# A nanobody interface with a RelE/ParE family toxin

The target is a type II toxin-antitoxin system RelE/ParE family toxin from Chloroflexota.

Target sequence: MPTYEVLLRRRAEKQLDRVPYADHLRIVQALLALQDEPRPAGCRKLFDAIYRIRVGAYRIVYKVDDEKKQVVVGKIARRREDTYKGIGGLFQ

Starting nanobody, numbered sequentially along the chain: EVQLQASGGGLVQAGGSLRLSCAASRSISTFRSTGWYRQAPGKQRELVASIRRGGGTDYPDSVKGRFAISRDNAENTVYLQMNSLKPEDTAVYYCNTLVEGYTFFWGQGTQVTVSS

Here is the predicted structure of the unmutated complex.
Amino acid sequence: MPTYEVLLRRRAEKQLDRVPYADHLRIVQALLALQDEPRPAGCRKLFDAIYRIRVGAYRIVYKVDDEKKQVVVGKIARRREDTYKGIGGLFQ
Amino acid sequence: EVQLQASGGGLVQAGGSLRLSCAASRSISTFRSTGWYRQAPGKQRELVASIRRGGGTDYPDSVKGRFAISRDNAENTVYLQMNSLKPEDTAVYYCNTLVEGYTFFWGQGTQVTVSS
């Protein structure tokens, strides 16, 4: 059984729906992997409990709540569209 | 809420076959995808098969050609046919479904043991 629950905010859900077929499974697998290890090798802490991982050309921005054992995904975007301005608001 | 019940594991000799079943508490035709995962002692959980709503399937190279995922929408069940089993396939096997909103649900595991 997984240790953490992974939840997508509505923005991230919509972004994932628009990901091309070839990349979609890879991103879903990365999200599932966060259930067992929310801070995988290669993740980058942005601030507070907010992290970023890379999956091919995509970046996944998420927040980890270790007390509730939850990972909340706030953004899924291509590398060149990856900005950190306003990241705190992704989880409001 | 989705409940998943995995079954069909057991002890089998190398070269043998097993068929795993994952029964769902509601219609599997509405799930975005369903997958089978396995975890051996001391290893991370890994995907071994997935099937998406449209019927597309995916397998890692380690099981491609030996494992086949399928579904029966009328029975709300997803199957994993495992052929040419090897001792390295020994693991607890879990089914998982991805529903609307990208919510993941896991079933209880079923043990598969392949003896040499």
């Amino acid at each position: 059984m997984p240790t953490y629950e992974v939840l997508l905010r509505r923005r991230a859900e919509k972004q994932l729906d628009r990901v091309p077929y070839a990349d979609h499974l890879r991103i879903v697998q990365a999200l599932l992997a966060l259930q067992d290890e929310p801070r995988p090798a290669g993740c980058r802490k942005l601030f507070d409990a907010i992290y970023r991982i890379r999956v091919g050309a995509y970046r996944i921005v998420y927040k980890v709540d270790d007390e509730k054992k939850q990972v909340v995904v706030g953004k899924i975007a291509r590398r060149r569209e990856d900005t950190y301005k306003g990241i705190g608001g992704l989880f409001q | 809420e989705v409940q998943l019940q995995a079954s069909g594991g057991g002890l089998v000799q190398a070269g043998g076959s097993l068929r795993l079943s994952c029964a769902a508490s509601r219609s599997i035709s509405t799930f975005r995808s369903t997958g089978w995962y396995r975890q051996a002692p001391g290893k991370q959980r890994e995907l071994v098969a997935s099937i998406r709503r449209g019927g597309g399937t995916d397998y890692p190279d380690s099981v491609k050609g030996r494992f086949a995922i399928s579904r029966d929408n009328a029975e709300n069940t997803v199957y994993l046919q495992m052929n040419s089993l090897k001792p390295e396939d020994t693991a607890v096997y879990y089914c998982n479904t991805l529903v609307e909103g990208y919510t993941f649900f896991w079933g209880q595991g079923t043990q598969v043991t392949v003896s040499s």

All structures and outcomes here are computed predictions, plausible but not verified by measurement.

## CDR3 and its neighboring loops

Changing the binder's leucine 98 to tyrosine, in CDR3, gives a poorer predicted binder. Leu98 rests against target Val28, whereas the variant cannot be placed reliably on the target. The larger, hydroxyl-bearing ring may not fit the space.

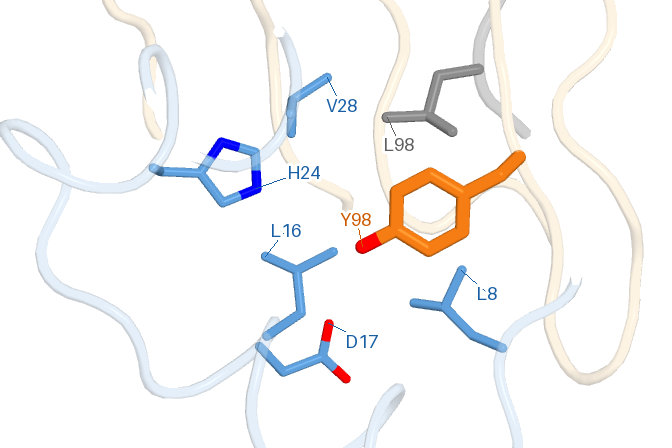
Leucine 98 to tyrosine near target Leu8, His24 and Val28, with the old side chain gray, the new one orange and target residues blue. Each close-up shows one of several predicted models, with close polar atoms joined by dashes; the description keeps to bonds found in a majority of the models.

Three changes together, arginine 52 to lysine in CDR2 with tyrosine 102 to aspartate and phenylalanine 104 to tyrosine in CDR3, have a negative predicted effect. In the parent sequence, still the starting design, Arg52 meets target Tyr21 and both rings lie against nonpolar target side chains. The variant's pose is uncertain. Added polarity may be costly, but no single change can be blamed.

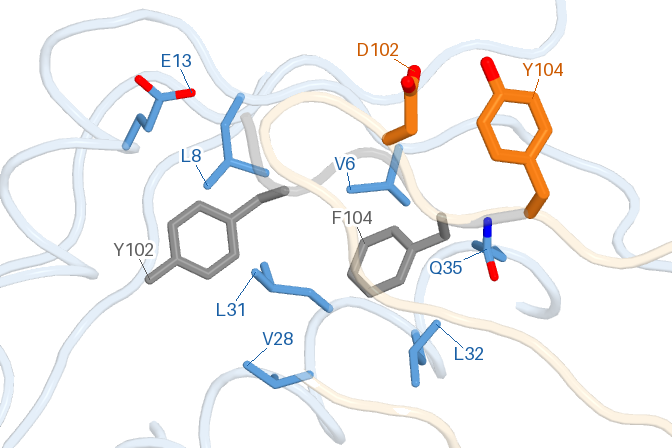
Tyrosine 102 to aspartate and phenylalanine 104 to tyrosine, overlaid on the parent pose near target Val6, Leu8, Glu13 and Leu31.

With tyrosine 102 to tryptophan, the predicted effect is negative. Tyr102 lies against target Leu8, Glu13, Leu16 and Asp17, and hydrogen-bonds to Asp17 and His24. No dependable pose emerges with tryptophan, whose larger ring probably cannot reproduce that arrangement.

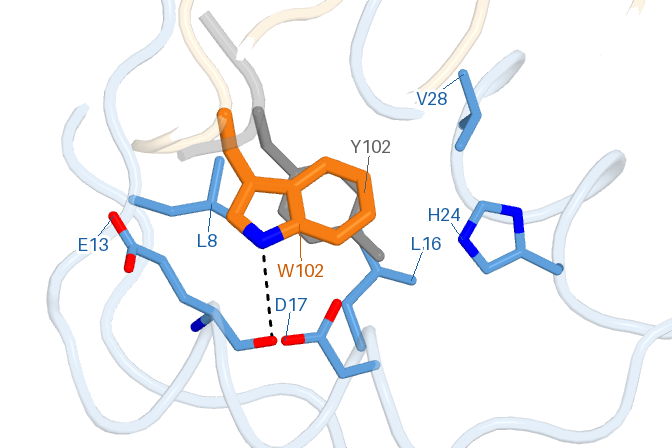
Tyrosine 102 to tryptophan among target Leu8, Leu16, Asp17 and His24.

Glycine 101 to asparagine, also in CDR3, makes a poorer predicted binder. The Gly101 backbone hydrogen-bonds to target Glu13, and the variant has no clear binding mode. A side chain here may crowd the target or alter the loop's turn.

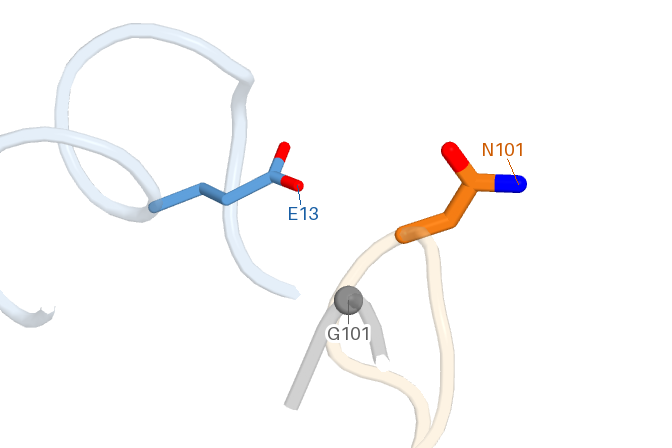
Glycine 101 to asparagine beside target Glu13.

A variant combining arginine 32 to tryptophan in CDR1, arginine 52 to tyrosine and tyrosine 102 to phenylalanine is a poorer predicted binder. It lacks both the Arg32 charge that pairs with target Asp17 and the hydrogen-bonding hydroxyl of Tyr102. Either loss could matter, as could the new ring at position 52, but the changes are not separated and the pose is unreliable.

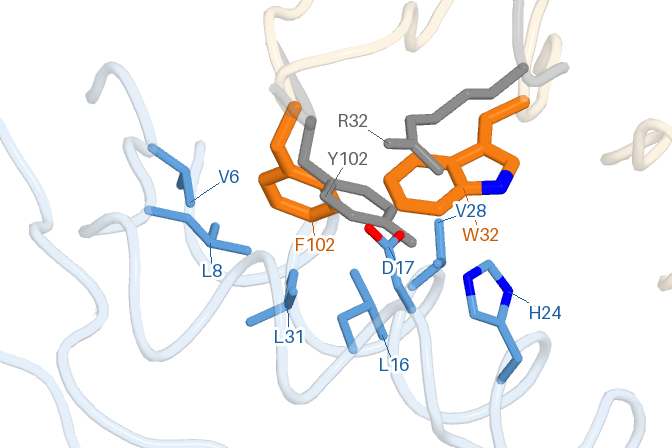
Tyrosine 102 to phenylalanine and arginine 32 to tryptophan near target Leu8, Leu16, Asp17 and His24.

The predicted effect of tyrosine 102 to valine is negative. The variant's placement is doubtful, and a short, branched side chain cannot supply tyrosine's hydrogen bonds to target Asp17 and His24.

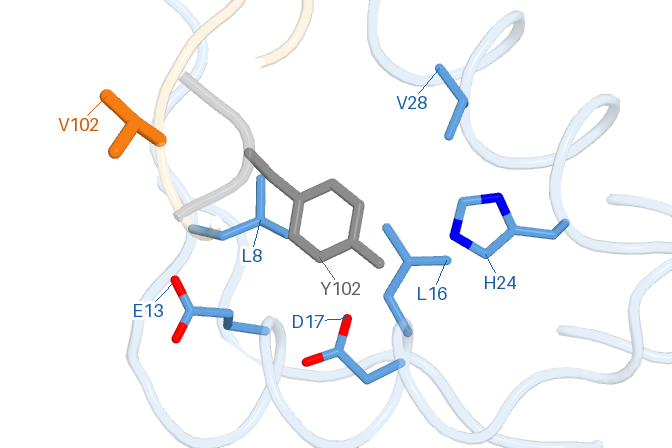
Tyrosine 102 to valine, overlaid on the parent pose near target Leu16, Asp17 and His24.

Tyrosine 102 to isoleucine also yields a poorer predicted binder, again without a trustworthy pose. In this parent sequence, a somewhat larger nonpolar group apparently still cannot replace the reach and polar tip of tyrosine.

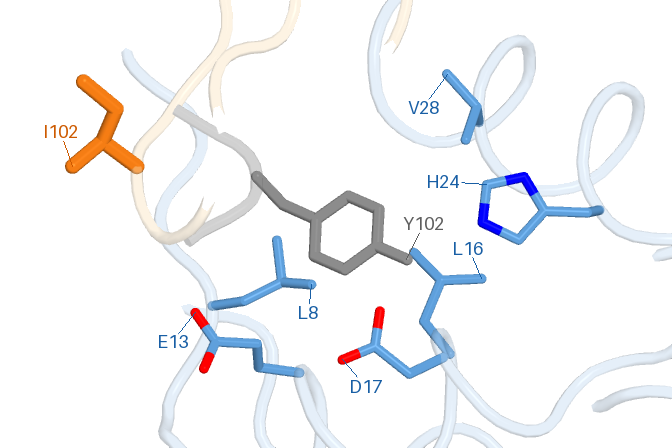
Tyrosine 102 to isoleucine, overlaid on the parent pose near target Leu8, Asp17 and His24.

Changing phenylalanine 104 to glutamine has a negative predicted effect. Phe104 sits on a hydrophobic patch formed by target Val6, Val28, Leu31 and Leu32. The glutamine variant has no well-defined pose, plausibly because a polar amide sheds water there without gaining good partners.

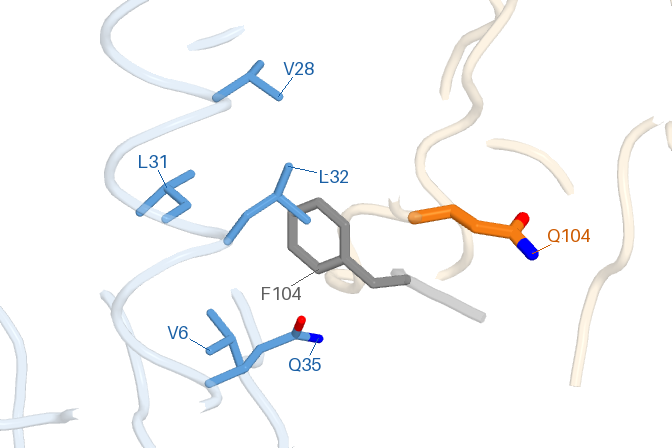
Phenylalanine 104 to glutamine among target Val6, Val28, Leu31 and Leu32.

Threonine 103 to glycine, in CDR3, gives a far better predicted binder and becomes the parent sequence. Thr103 has no stable target contact, and Gly103 only grazes Val6 and Leu7 on the target strand. Elsewhere, Arg32 gains packing and a salt bridge with target Glu13, and Ser33 reaches target Val28. Leu98 leaves that valine, while Tyr102 stops packing against target Leu8 and Glu13. These shifts suggest that glycine's flexibility lets the loop settle differently.

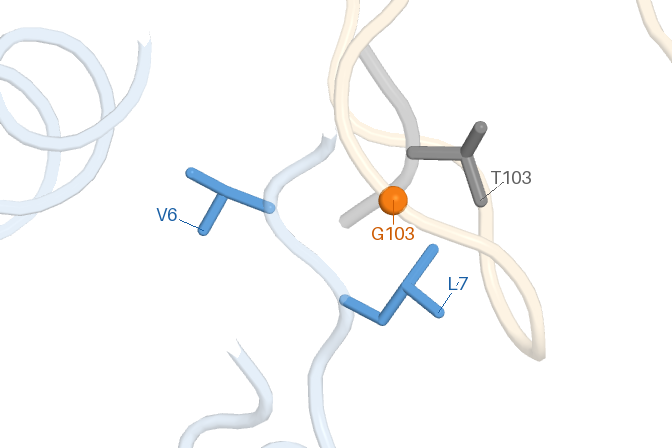
Threonine 103 to glycine beside target Val6 and Leu7.

## CDR1, CDR2 and position 102

Arginine 32 to asparagine is about neutral in predicted effect and is not kept. The salt bridges to target Glu13 and Asp17 give way to hydrogen bonds with Asp17 and His24 and packing against Leu16. Binder Arg53 picks up a salt bridge to Asp17, but binder Glu100 approaches the like-charged Glu13, and Ser33 loses target Val28. The gains and losses appear to cancel.

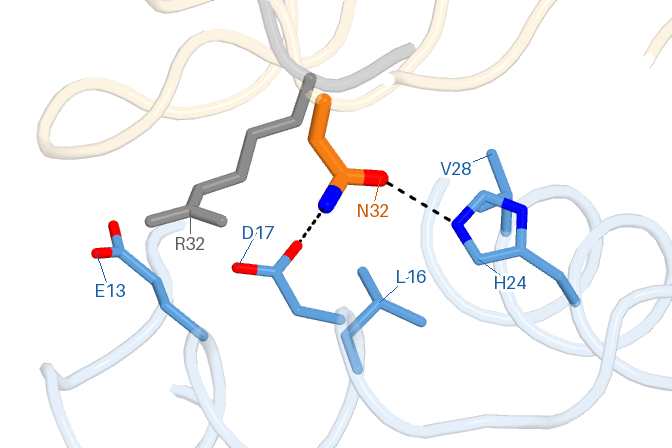
Arginine 32 to asparagine near target Glu13, Leu16, Asp17 and His24.

Serine 33 to tyrosine in CDR1, with glycine 56 to aspartate and aspartate 58 to tyrosine in CDR2, has a positive predicted effect, and all three enter the parent sequence. Tyr33 and Tyr58 keep their predecessors' contacts with target Val28 and Leu25, respectively, while Asp56 newly meets target Tyr21. Arg52 no longer lies against Tyr21, nor framework Tyr37 against target Leu32. The rings may cover the nonpolar helix face better than small polar residues do, although no change is tested alone.

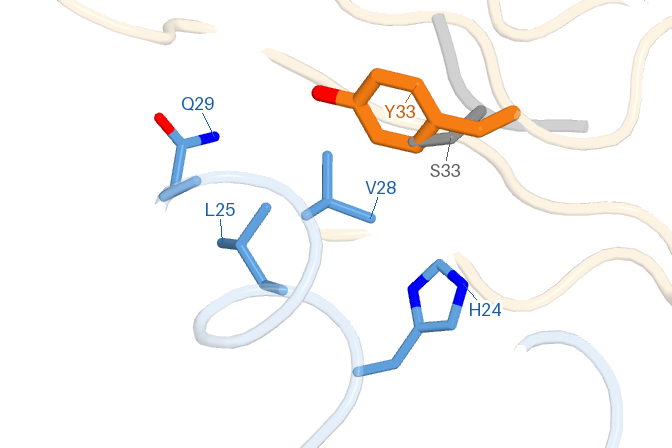
Serine 33 to tyrosine near target His24, Leu25, Val28 and Gln29.

Tyrosine 102 to leucine leaves predicted binding about the same, so tyrosine stays. By now, position 102 engages the target through a main-chain hydrogen bond with Leu8, which leucine preserves, and the variant also restores binder Tyr37 against target Leu32. Reliance on the backbone may explain why this position tolerates a change here, unlike those tried in the starting design.

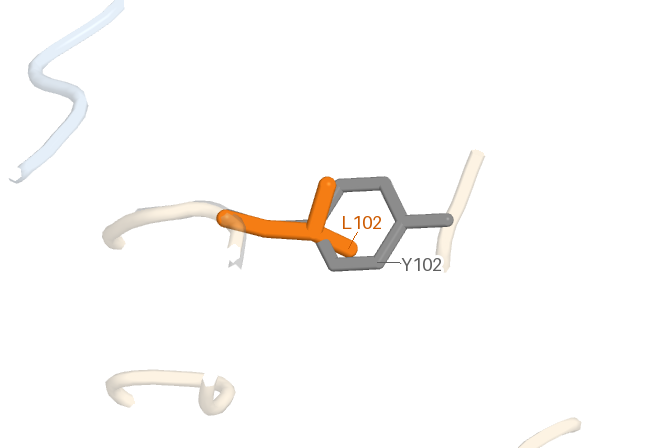
Tyrosine 102 to leucine, with no target residue close enough to draw.

The arginine 52 to asparagine variant is a poorer predicted binder. Arg52 hydrogen-bonds to the backbone of target Val19 and lies along His24, whereas Asn52 only brushes target Tyr21 and His24. Asparagine is probably too short, and a new hydrogen bond from binder Tyr33 to target Gln29 does not appear to compensate.

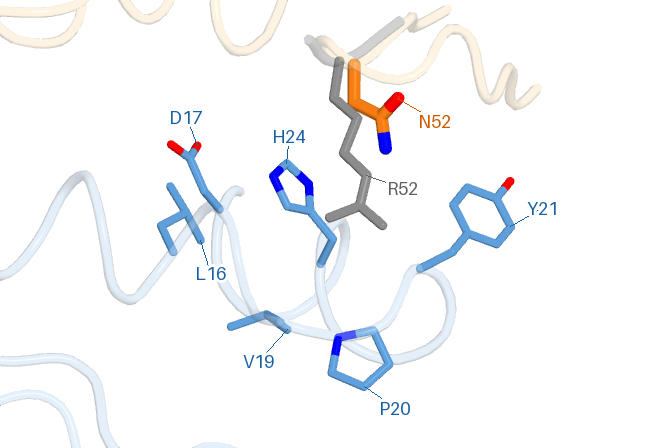
Arginine 52 to asparagine near target Val19, Tyr21 and His24.

## CDR3 along the target strand

For glycine 103 to isoleucine, the predicted effect is strongly negative. Where glycine hardly touches the strand, Ile103 packs against target Leu7, and binder Tyr37 and Arg52 regain target Leu32 and Tyr21. These added contacts do not explain the result. Isoleucine and threonine both branch next to the backbone, so both may hinder a loop shape that glycine allows.

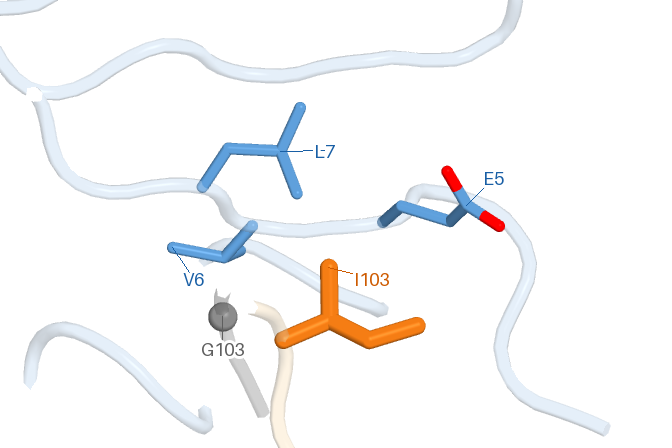
Glycine 103 to isoleucine beside target Glu5, Val6 and Leu7.

Combining valine 99 to lysine, glycine 103 to phenylalanine and phenylalanine 104 to valine produces a far poorer predicted binder. None of the new residues holds a steady contact. The light touch of Val99 on target Glu13 disappears, along with Phe104's hydrophobic packing and its main-chain hydrogen bond to target Val6. The pose shifts: among other rearrangements, binder Tyr33 gains target His24, while binder Asp56 and Asn96 lose target Tyr21 and Leu32. Losing both the flexible glycine and the anchoring ring is a plausible cause, though the individual contributions are unknown.

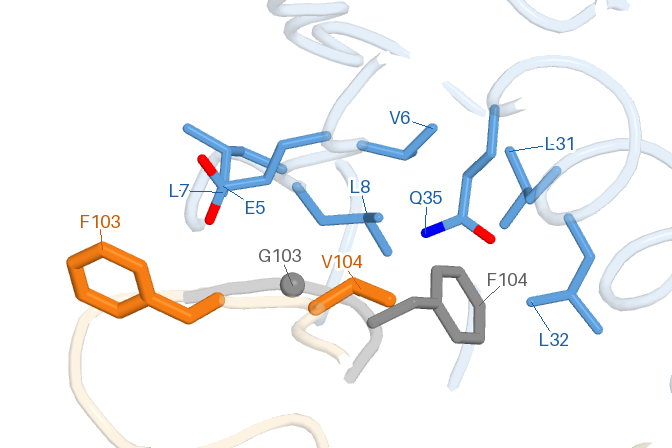
Phenylalanine 104 to valine and glycine 103 to phenylalanine near target Val6, Leu7, Leu8, Leu31 and Leu32.

## The edge of CDR1

Serine 29 to phenylalanine makes a better predicted binder and is carried forward. Neither residue contacts the target consistently, and binder Tyr37 loses a hydrogen bond to target Gln29, so the contacts do not account for the gain. An indirect influence on CDR1 shape is possible.

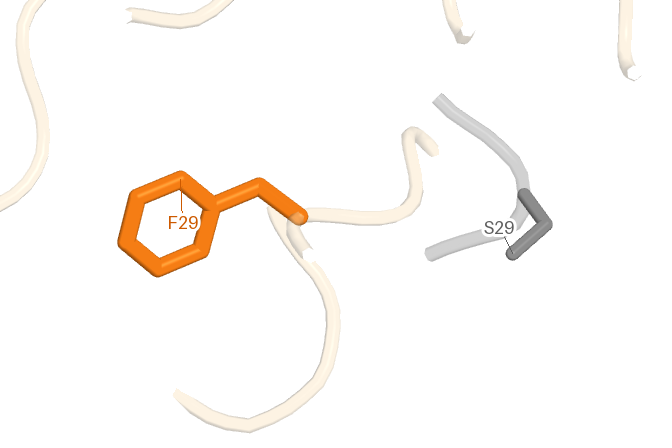
Serine 29 to phenylalanine, with the earlier binder overlaid on the new pose and no target residue close enough to draw.

## The complete interface

The best design carries Phe29, Tyr33, Asp56, Tyr58 and Gly103. It is a far better predicted binder than the starting nanobody, and its interface is modelled with confidence.

Final sequence: EVQLQASGGGLVQAGGSLRLSCAASRSIFTFRYTGWYRQAPGKQRELVASIRRGGDTYYPDSVKGRFAISRDNAENTVYLQMNSLKPEDTAVYYCNTLVEGYGFFWGQGTQVTVSS

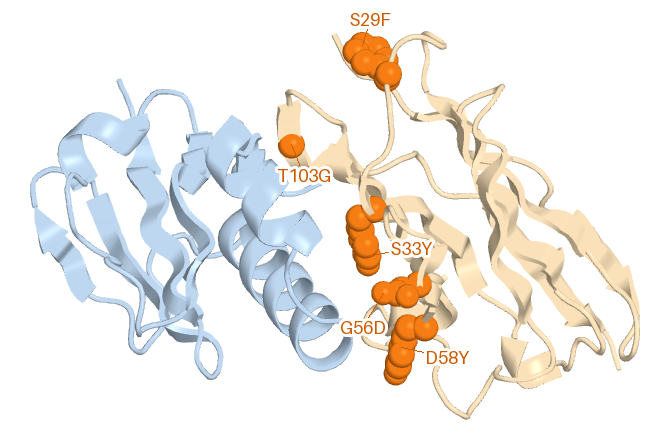
The final complex, with the target pale blue, the binder pale orange and side chains that differ from the start as orange spheres.

The predictions favor a CDR3 whose backbone pairs with target Leu8 and Val6 through positions 102 and 104, with glycine between them. Phenylalanine at 104 covers target Val6, Leu8, Val28, Leu31 and Leu32. Leucine is preferred to tyrosine at 98, and glycine to asparagine at 101. Framework Trp106 adds contacts with target Pro2 and Gln35, although it is never varied.

Along the target helices, the favored binder has a long hydrogen-bond donor, arginine, at 52 and a polar partner for target Asp17 at 32, either arginine or asparagine. Tyr33, Asp56 and Tyr58 are favored as a set against target Val28, Tyr21 and Leu25, and Phe29 helps without a steady contact. The predictions disfavor threonine or isoleucine at 103, a polar replacement for the ring at 104, and the loss of Tyr102 while its side chain still supplies hydrogen bonds to the target.